Q: The target is an AraC family ligand binding domain-containing protein from Streptomyces: MEQALWTRARLGRCGPSLDLLTARFDKHVYSPHAHDEFTVGVCVGGSEVIDYRGGHIRTGPGSIVVLAPDEVHTGGPGNATDGYAYRALYADTTLLTEGTLGGLPHFREPLIDDPELAAAILSTHTELSACPDPLETESR

The starting design is this nanobody: EVQLVESGGGLVQTGDSLRLSCAASGSTSSILVSAWFRQAPGKQRELVARVEYNGKTEYADFAKVRFTISRDTAKQTVYLQMSSLRPEDTAVYYCAVGTLFRDYWGQGTQVTVSS

Co-folded model of the target and the binder:
């Protein structure tokens, strides 16, 4: 069953917001597109192939993908049978420069193989997804 | 969210050693970097030492020989071992940690080095 679950989270009461995605696809293929934000995603199941910067990136569980703002990319299953599942953060450039005491992580490569960093990204994604904005809840 | 509790500060004499501790609790699996900063009266807060999740360290020039940062992941505790202390090391020492989007700071612990 294919799913895309979007959540908007706020960093602190008056802080900036970011979008969070939890996705699982069997056969879905993204047409070429771009975002205004950095995309940082972690593959949690299956394999994805992404056309990006004139090459292609193939993921497996634990792979970290970093897509720069305003750069065209695609997405789709990396093989015929396994589909792909991932969790992604969509963050303004300033958010990535303000954390990690001003220096980490170094998102200079579009594909990163770093299990501890992947775990920290997933932990952050989980924490933000589970922490609903009280002001948005009340406005319903 | 991460909470930090510093300990180990106090009054010591020139030449003494002192070990600061910073215990972290809460969402500690999100921590990518841990650090000690210090701030002397009338001065800007400055980095003393940092350690990244992968073990990479960085020290301020004044700290490279005399101070050592270390981490005990089982206790979720970061240490600053300070040796050959000097009066100019007198400051409030702050533990800090960084996650992907947010930094967290302790309340600070005073270190006073007498002549």
């Amino acid at each position: 069953m294919e799913q895309a679950l979007w959540t908007r989270a706020r960093l602190g009461r008056c802080g900036p917001s970011l979008d969070l995605l939890t996705a699982r696809f069997d056969k879905h293929v993204y047409s070429p597109h771009a975002h205004d934000e950095f995309t940082v995603g972690v593959c949690v199941g299956g394999s994805e192939v992404i056309d990006y910067r004139g090459g292609h990136i193939r993921t497996g569980p634990g792979s970290i993908v970093v897509l720069a703002p305003d750069e065209v990319h695609t997405g789709g299953p990396g093989n015929a049978t396994d589909g792909y599942a991932y969790r992604a953060l969509y963050a303004d450039t300033t958010l990535l420069t303000e954390g990690t005491l001003g220096g980490l992580p170094h998102f200079r490569e579009p594909l990163i193989d770093d299990p501890e960093l992947a775990a920290a990204i997933l932990s952050t994604h989980t924490e933000l997804s589970a922490c609903p904005d009280p002001l948005e809840t009340e406005s319903r | 969210e991460v909470q930090l509790v510093e300990s180990g500060g106090g009054l010591v004499q020139t030449g003494d050693s002192l070990r600061l501790s910073c215990a972290a609790s809460g969402s500690t699996s999100s921590i990518l970097v841990s650090a000690w900063f210090r701030q002397a009266p009338g001065k800007q807060r400055e980095l003393v030492a940092r350690v990244e999740y992968n073990g990479k360290t960085e020290y301020a020039d004044f700290a490279k020989v005399r101070f050592t940062i270390s981490r005990d992941t089982a206790k979720q505790t970061v240490y600053l071992q300070m040796s050959s202390l000097r009066p100019e090391d007198t400051a409030v020492y702050y533990c800090a940690v960084g996650t992907l989007f947010r930094d967290y700071w302790g309340q600070g612990t005073q270190v006073t080095v007498s002549s």

How does it sit on the target?

A: All structures and effects on binding here are computational predictions, not measurements. Numbering is sequential along each chain, with no antibody scheme.

The binder's CDR3 sets Phe101 among target leucines, including Leu11, Leu18 and Leu96. Binder Arg50 and Asp103 hydrogen-bond to the backbone of a target loop at Thr100 and Leu101. In CDR1, Leu32 rests against target Leu117 and Ala120, while CDR2's Tyr53 reaches target Asp114.

Q: In the first trial, does S30F with T99L help or hurt?

A: It hurts predicted binding badly, so the starting design remains the reference, the best so far. Binder Ser30 hydrogen-bonds to target Ser123, and binder Thr99 pairs its backbone with target Thr100. Phenylalanine lacks serine's hydroxyl and may crowd the helix, but the variant has no reliable placement, and neither mutation can be singled out.

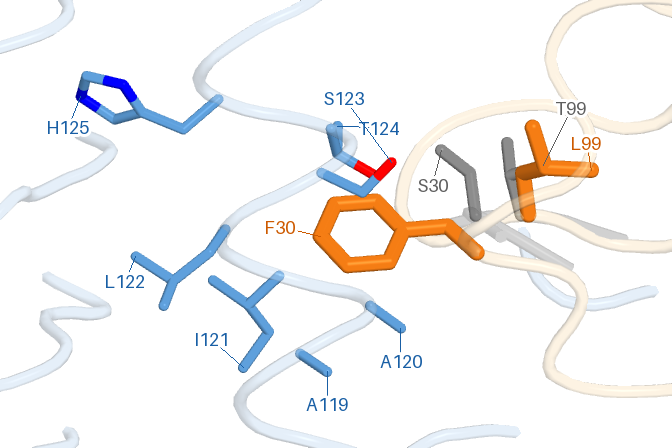
S30F and T99L overlaid on the earlier pose near target Ser123 and Thr124, with old side chains gray, new ones orange and target residues blue. Dashes in these pictures mark polar contacts in a single prediction; the description keeps to bonds found in a majority of the models.

Q: Is R102K a gain-of-affinity mutation?

A: No, predicted affinity is about the same, and the reference stays. Binder Arg102 lies against target Leu11, whereas lysine only grazes target Gly99. That suggests this particular Leu11 contact contributes little.

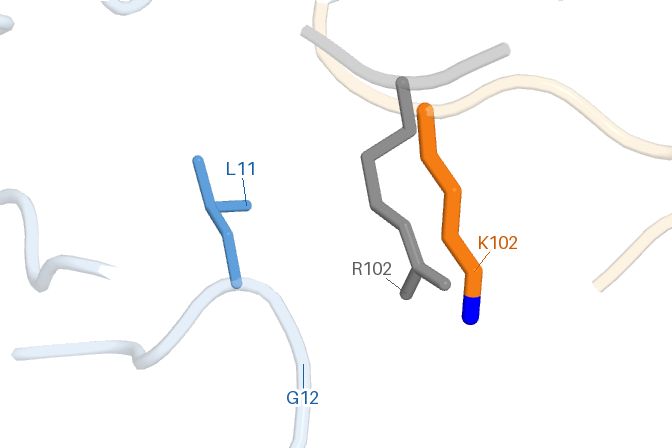
R102K beside target Leu11 and Gly12.

Q: How would L32N change the interaction?

A: It is predicted to weaken it greatly, so leucine stays. Binder Leu32 touches target Thr100, Leu117 and Ala120, and with asparagine no dependable pose emerges. A polar amide probably suits this largely hydrophobic patch poorly, since burying it costs hydrogen bonds to water.

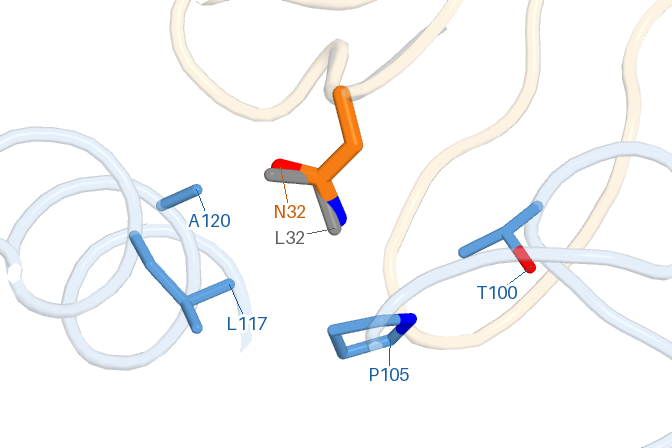
L32N overlaid on the earlier pose near target Thr100, Leu117 and Ala120.

Q: How's binding affected by Y53D with T99V?

A: Very negatively in the prediction, and neither is kept. Binder Tyr53 hydrogen-bonds to target Asp114 and lies against Glu116 and Leu117, while binder Thr99 bonds to the loop backbone. Aspartate might be repelled by those two acids, but the pose is uncertain and the valine may also contribute.

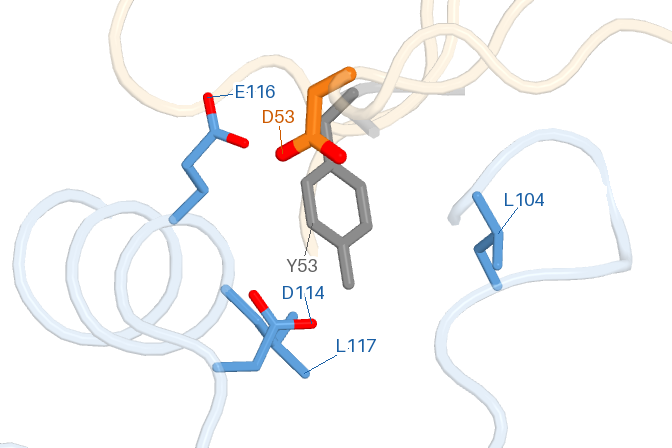
Y53D overlaid on the earlier pose near target Asp114, Glu116 and Leu117.

Q: Would leaving out D103E mean missing a better binder?

A: Yes, it is predicted to bind better and becomes the reference. Binder Glu103 retains aspartate's hydrogen bonds to the backbone of target Thr100 and Leu101, and adds packing against Thr100. The extra methylene may let the loop settle differently. Binder Leu32 and Val33 now reach target Leu104, and framework Phe37 meets target Leu101. In exchange, binder Val33, Arg50 and Thr99 lose contacts with target Thr100.

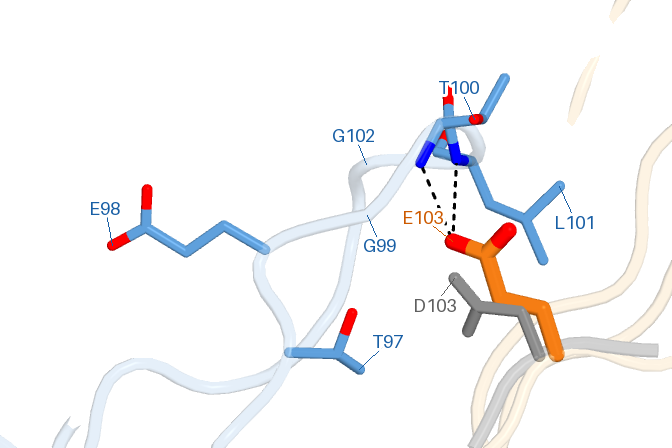
D103E beside the target stretch from Thr97 to Gly102.

Q: Does Y53N help or hurt?

A: It hurts computed binding severely and is set aside. Binder Asn53 touches only target Glu116, giving up tyrosine's hydrogen bond to Asp114 and its packing against Asp114 and Leu117. The short, polar side chain apparently replaces neither the ring's surface nor its reach.

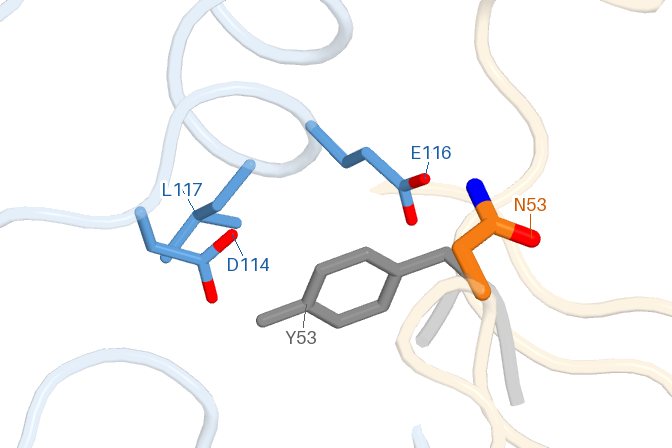
Y53N beside target Asp114, Glu116 and Leu117.

Q: Does A96G with L100M bring a gain in affinity?

A: Yes, predicted affinity improves, and both enter the reference. Binder Met100 keeps leucine's contacts with target Phe107 and Ile121, reaches Leu89, and forms backbone hydrogen bonds with target Thr97. Binder Gly96 only brushes target Leu101, where alanine makes fuller contact. Flexible methionine may fit the hydrophobic pocket more easily, though the trial doesn't separate the two mutations.

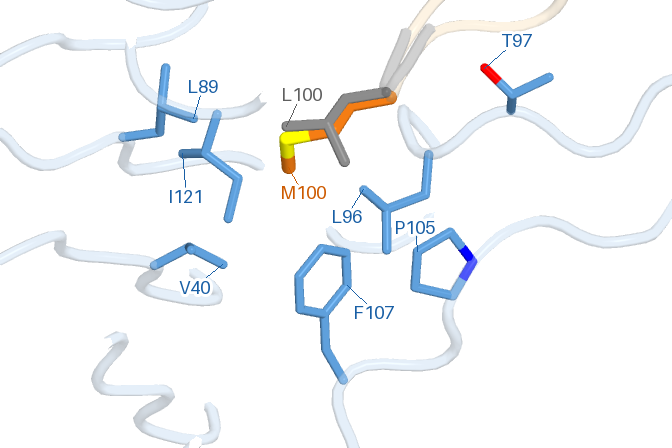
L100M among target Leu89, Thr97, Phe107 and Ile121.

Q: How would L32E with E52N change the interaction?

A: The pair is expected to weaken it sharply, so the reference stands. Binder Leu32 sits against target Leu104, Pro105, Leu117 and Ala120, and binder Glu52 against target Gly103. The variant cannot be placed with confidence. A charge in leucine's hydrophobic patch is a plausible cause, echoing L32N, but E52N's share is unknown.

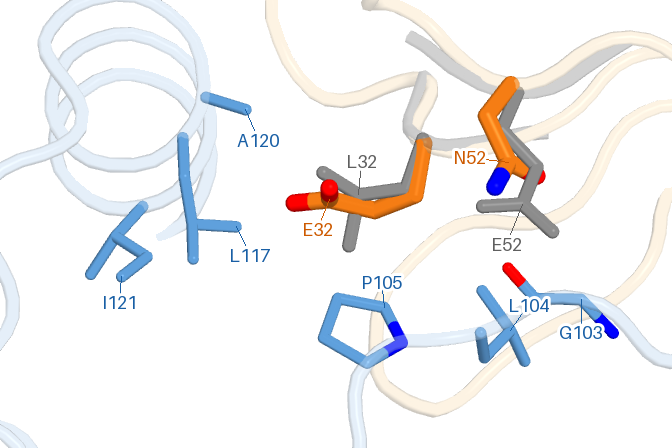
L32E and E52N overlaid on the earlier pose near target Gly103, Leu104 and Leu117.

Q: How's binding affected by A35V with E103S?

A: Negatively, as modelled, and neither is kept. Binder Val35 meets target Leu101 more fully than alanine does. Binder Ser103, however, keeps only its packing against Leu101, losing glutamate's hydrogen bonds to the loop and its contacts with target Thr97 and Gly99. Some CDR1 contacts go too. Serine is probably too short to hold that backbone, although the mutations aren't assessed separately.

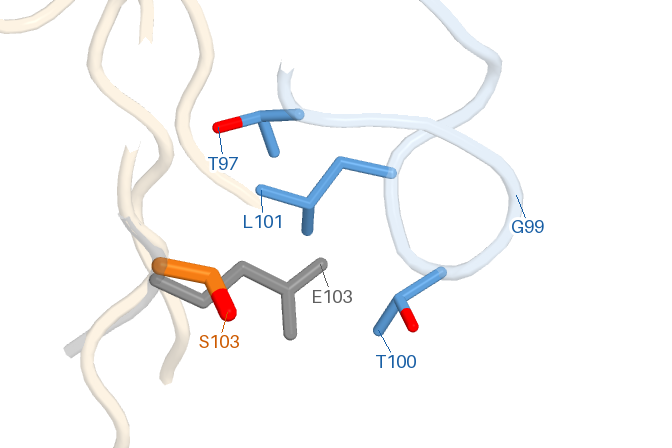
E103S beside target Thr97, Gly99, Thr100 and Leu101.

Q: Would leaving out S30H with G96L mean missing a better binder?

A: No, drop it, as predicted binding declines steeply. Binder Ser30 sits against target Thr124, and binder Gly96 skims target Leu101. Either larger side chain could crowd the interface, but without a trustworthy pose the contacts can't settle the cause.

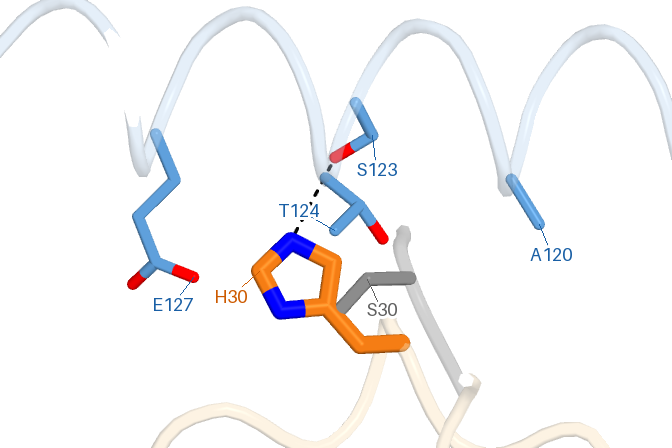
S30H beside target Ser123, Thr124 and Glu127.

Q: Does Y53V help or hurt?

A: It hurts predicted binding, so the reference is unchanged. Binder Val53 still touches target Glu116 and Leu117 but loses Asp114, which binder Asn54 picks up with a hydrogen bond. Binder Ser27, Val33 and Arg50 also lose packing. In this design, the neighbor's new bond apparently doesn't make up for those losses.

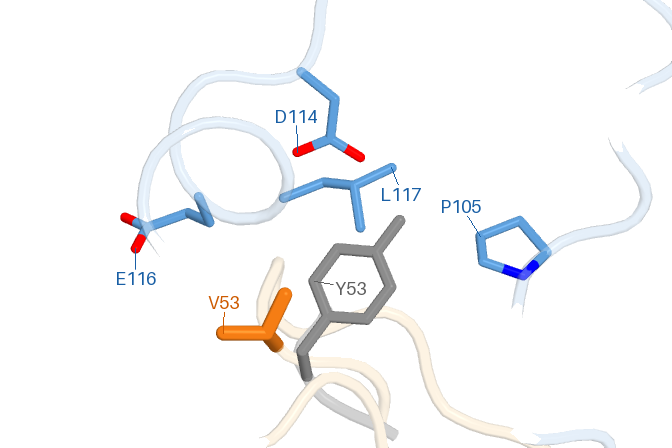
Y53V beside target Asp114, Glu116 and Leu117.

Q: Is L32F with E52T a gain-of-affinity pair?

A: No, it greatly reduces computed affinity and is not kept. Binder Phe32 retains leucine's partners and adds target Phe107, while binder Thr52 touches target Gly103 as glutamate does. Binder Ser27 and Arg50 lose packing against target Glu127 and Gly103, respectively. These contacts don't explain so large a decline.

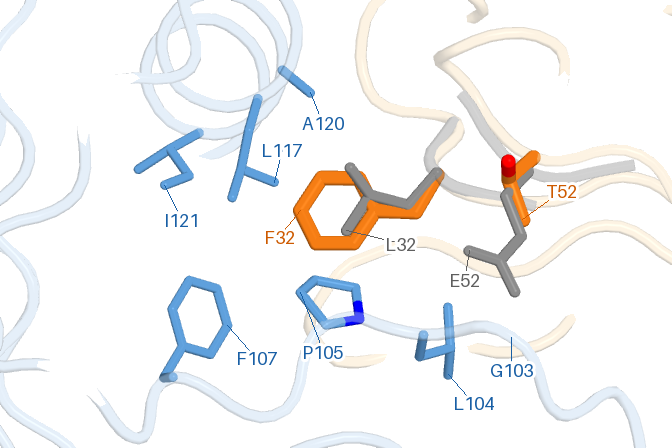
L32F and E52T near target Gly103, Leu104, Phe107 and Leu117.

Q: How would Y53F with F101W change the interaction?

A: The prediction is a much weaker interaction, so neither carries forward. Binder Phe53 lacks the hydroxyl for bonding to target Asp114, and binder Trp101 may be too large for phenylalanine's leucine-lined pocket. No convincing pose emerges to distinguish these explanations.

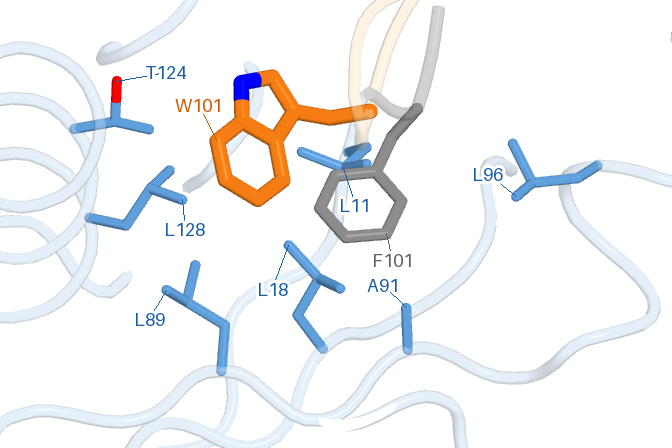
F101W among target Leu11, Leu18, Leu89, Leu96 and Leu128.

Q: How's binding affected by Y53I with T99H?

A: Negatively, by prediction, and the reference holds. Like valine, binder Ile53 keeps target Glu116 and Leu117 but loses Asp114. Binder His99 preserves threonine's backbone bond to target Thr97. Binder Arg50 and Glu52 gain loop contacts, but binder Leu32 leaves target Leu117 and Ala120. A looser hold on that helix may account for the decline.

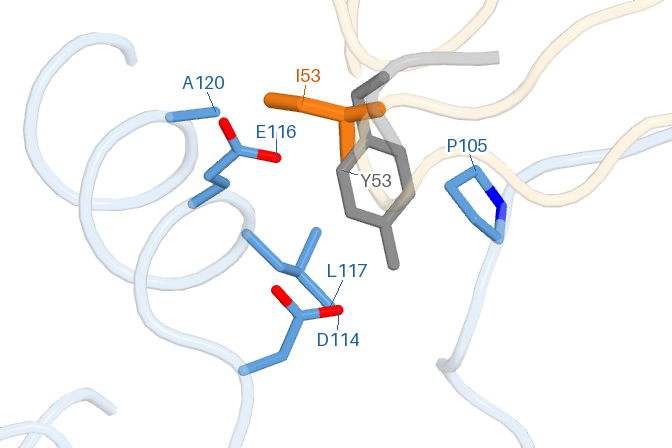
Y53I near target Asp114, Glu116, Leu117 and Ala120.

Q: Would leaving out S29V with F101Y mean missing a better binder?

A: No, modelled binding falls a long way, so both are dropped. Binder Val29 makes firmer contact with target Ser123 than serine does, but the pose shifts. Binder Tyr101 loses target Leu18, Leu89, Leu95 and Leu96, along with the backbone bond to Thr97. The pocket probably disfavors a buried hydroxyl, though S29V could contribute.

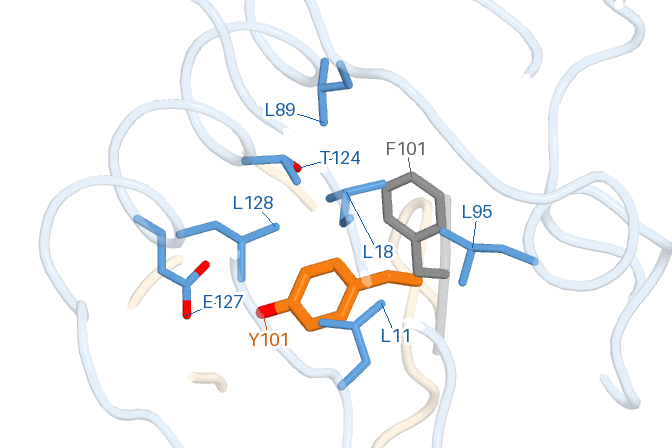
F101Y near target Leu11, Leu18, Thr124 and Leu128.

Q: Does E52K with Y53V help or hurt?

A: It helps predicted binding, and the pair joins the reference. Binder Lys52 touches target Gly103, as glutamate does. Binder Val53 again keeps target Glu116 and Leu117, while binder Asn54 takes over Asp114. Binder Val33 gains target Gly103, and binder Leu32 loses target Ala120.

Y53V alone fares worse against the same reference, so E52K makes the difference alongside valine. Swapping a negative charge for a positive one may suit the acidic target Asp114 and Glu116, although no salt bridge appears.

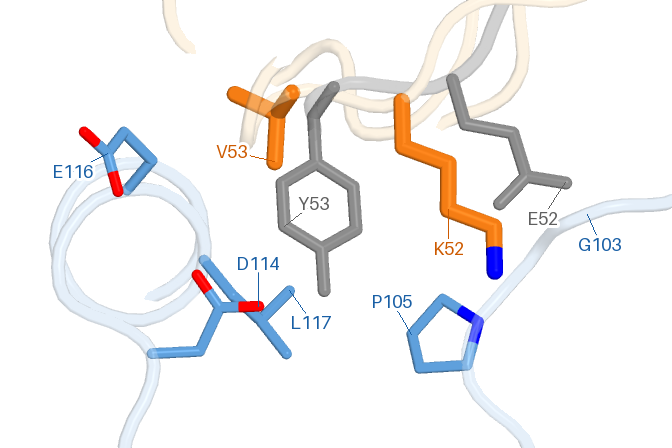
E52K and Y53V near target Gly103, Asp114, Glu116 and Leu117.

Q: Which design is best overall?

A: The one carrying E52K, Y53V, A96G, L100M and D103E. It is predicted to bind far better than the start, with a confidently modelled interface: EVQLVESGGGLVQTGDSLRLSCAASGSTSSILVSAWFRQAPGKQRELVARVKVNGKTEYADFAKVRFTISRDTAKQTVYLQMSSLRPEDTAVYYCGVGTMFREYWGQGTQVTVSS

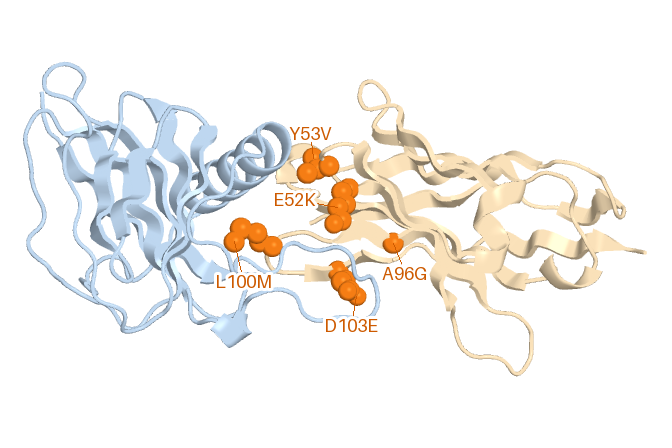
The whole final complex, with the target pale blue, the binder pale orange and side chains that differ from the start as orange spheres.

Q: So what does this target want from a binder?

A: The predictions favor well-fitted hydrophobic side chains on the binder: Phe101 in the leucine pocket, Met100 against target Phe107 and Ile121, and Leu32 against target Leu104, Pro105 and Leu117. They also favor a hold on the target loop, with binder Glu103 and Arg50 bonding to its backbone and the CDR3 backbone bonding to target Thr97. In CDR2, they favor covering target Leu117 while hydrogen-bonding to Asp114, through Tyr53 or, better, through Val53 and Asn54 accompanied by Lys52.

They disfavor polar residues at binder position 32 and short polar ones at 53. Bulk at 30 or 96, phenylalanine at 32, serine at 103, and tyrosine or tryptophan at 101 also look best avoided, though that evidence comes only from paired mutations.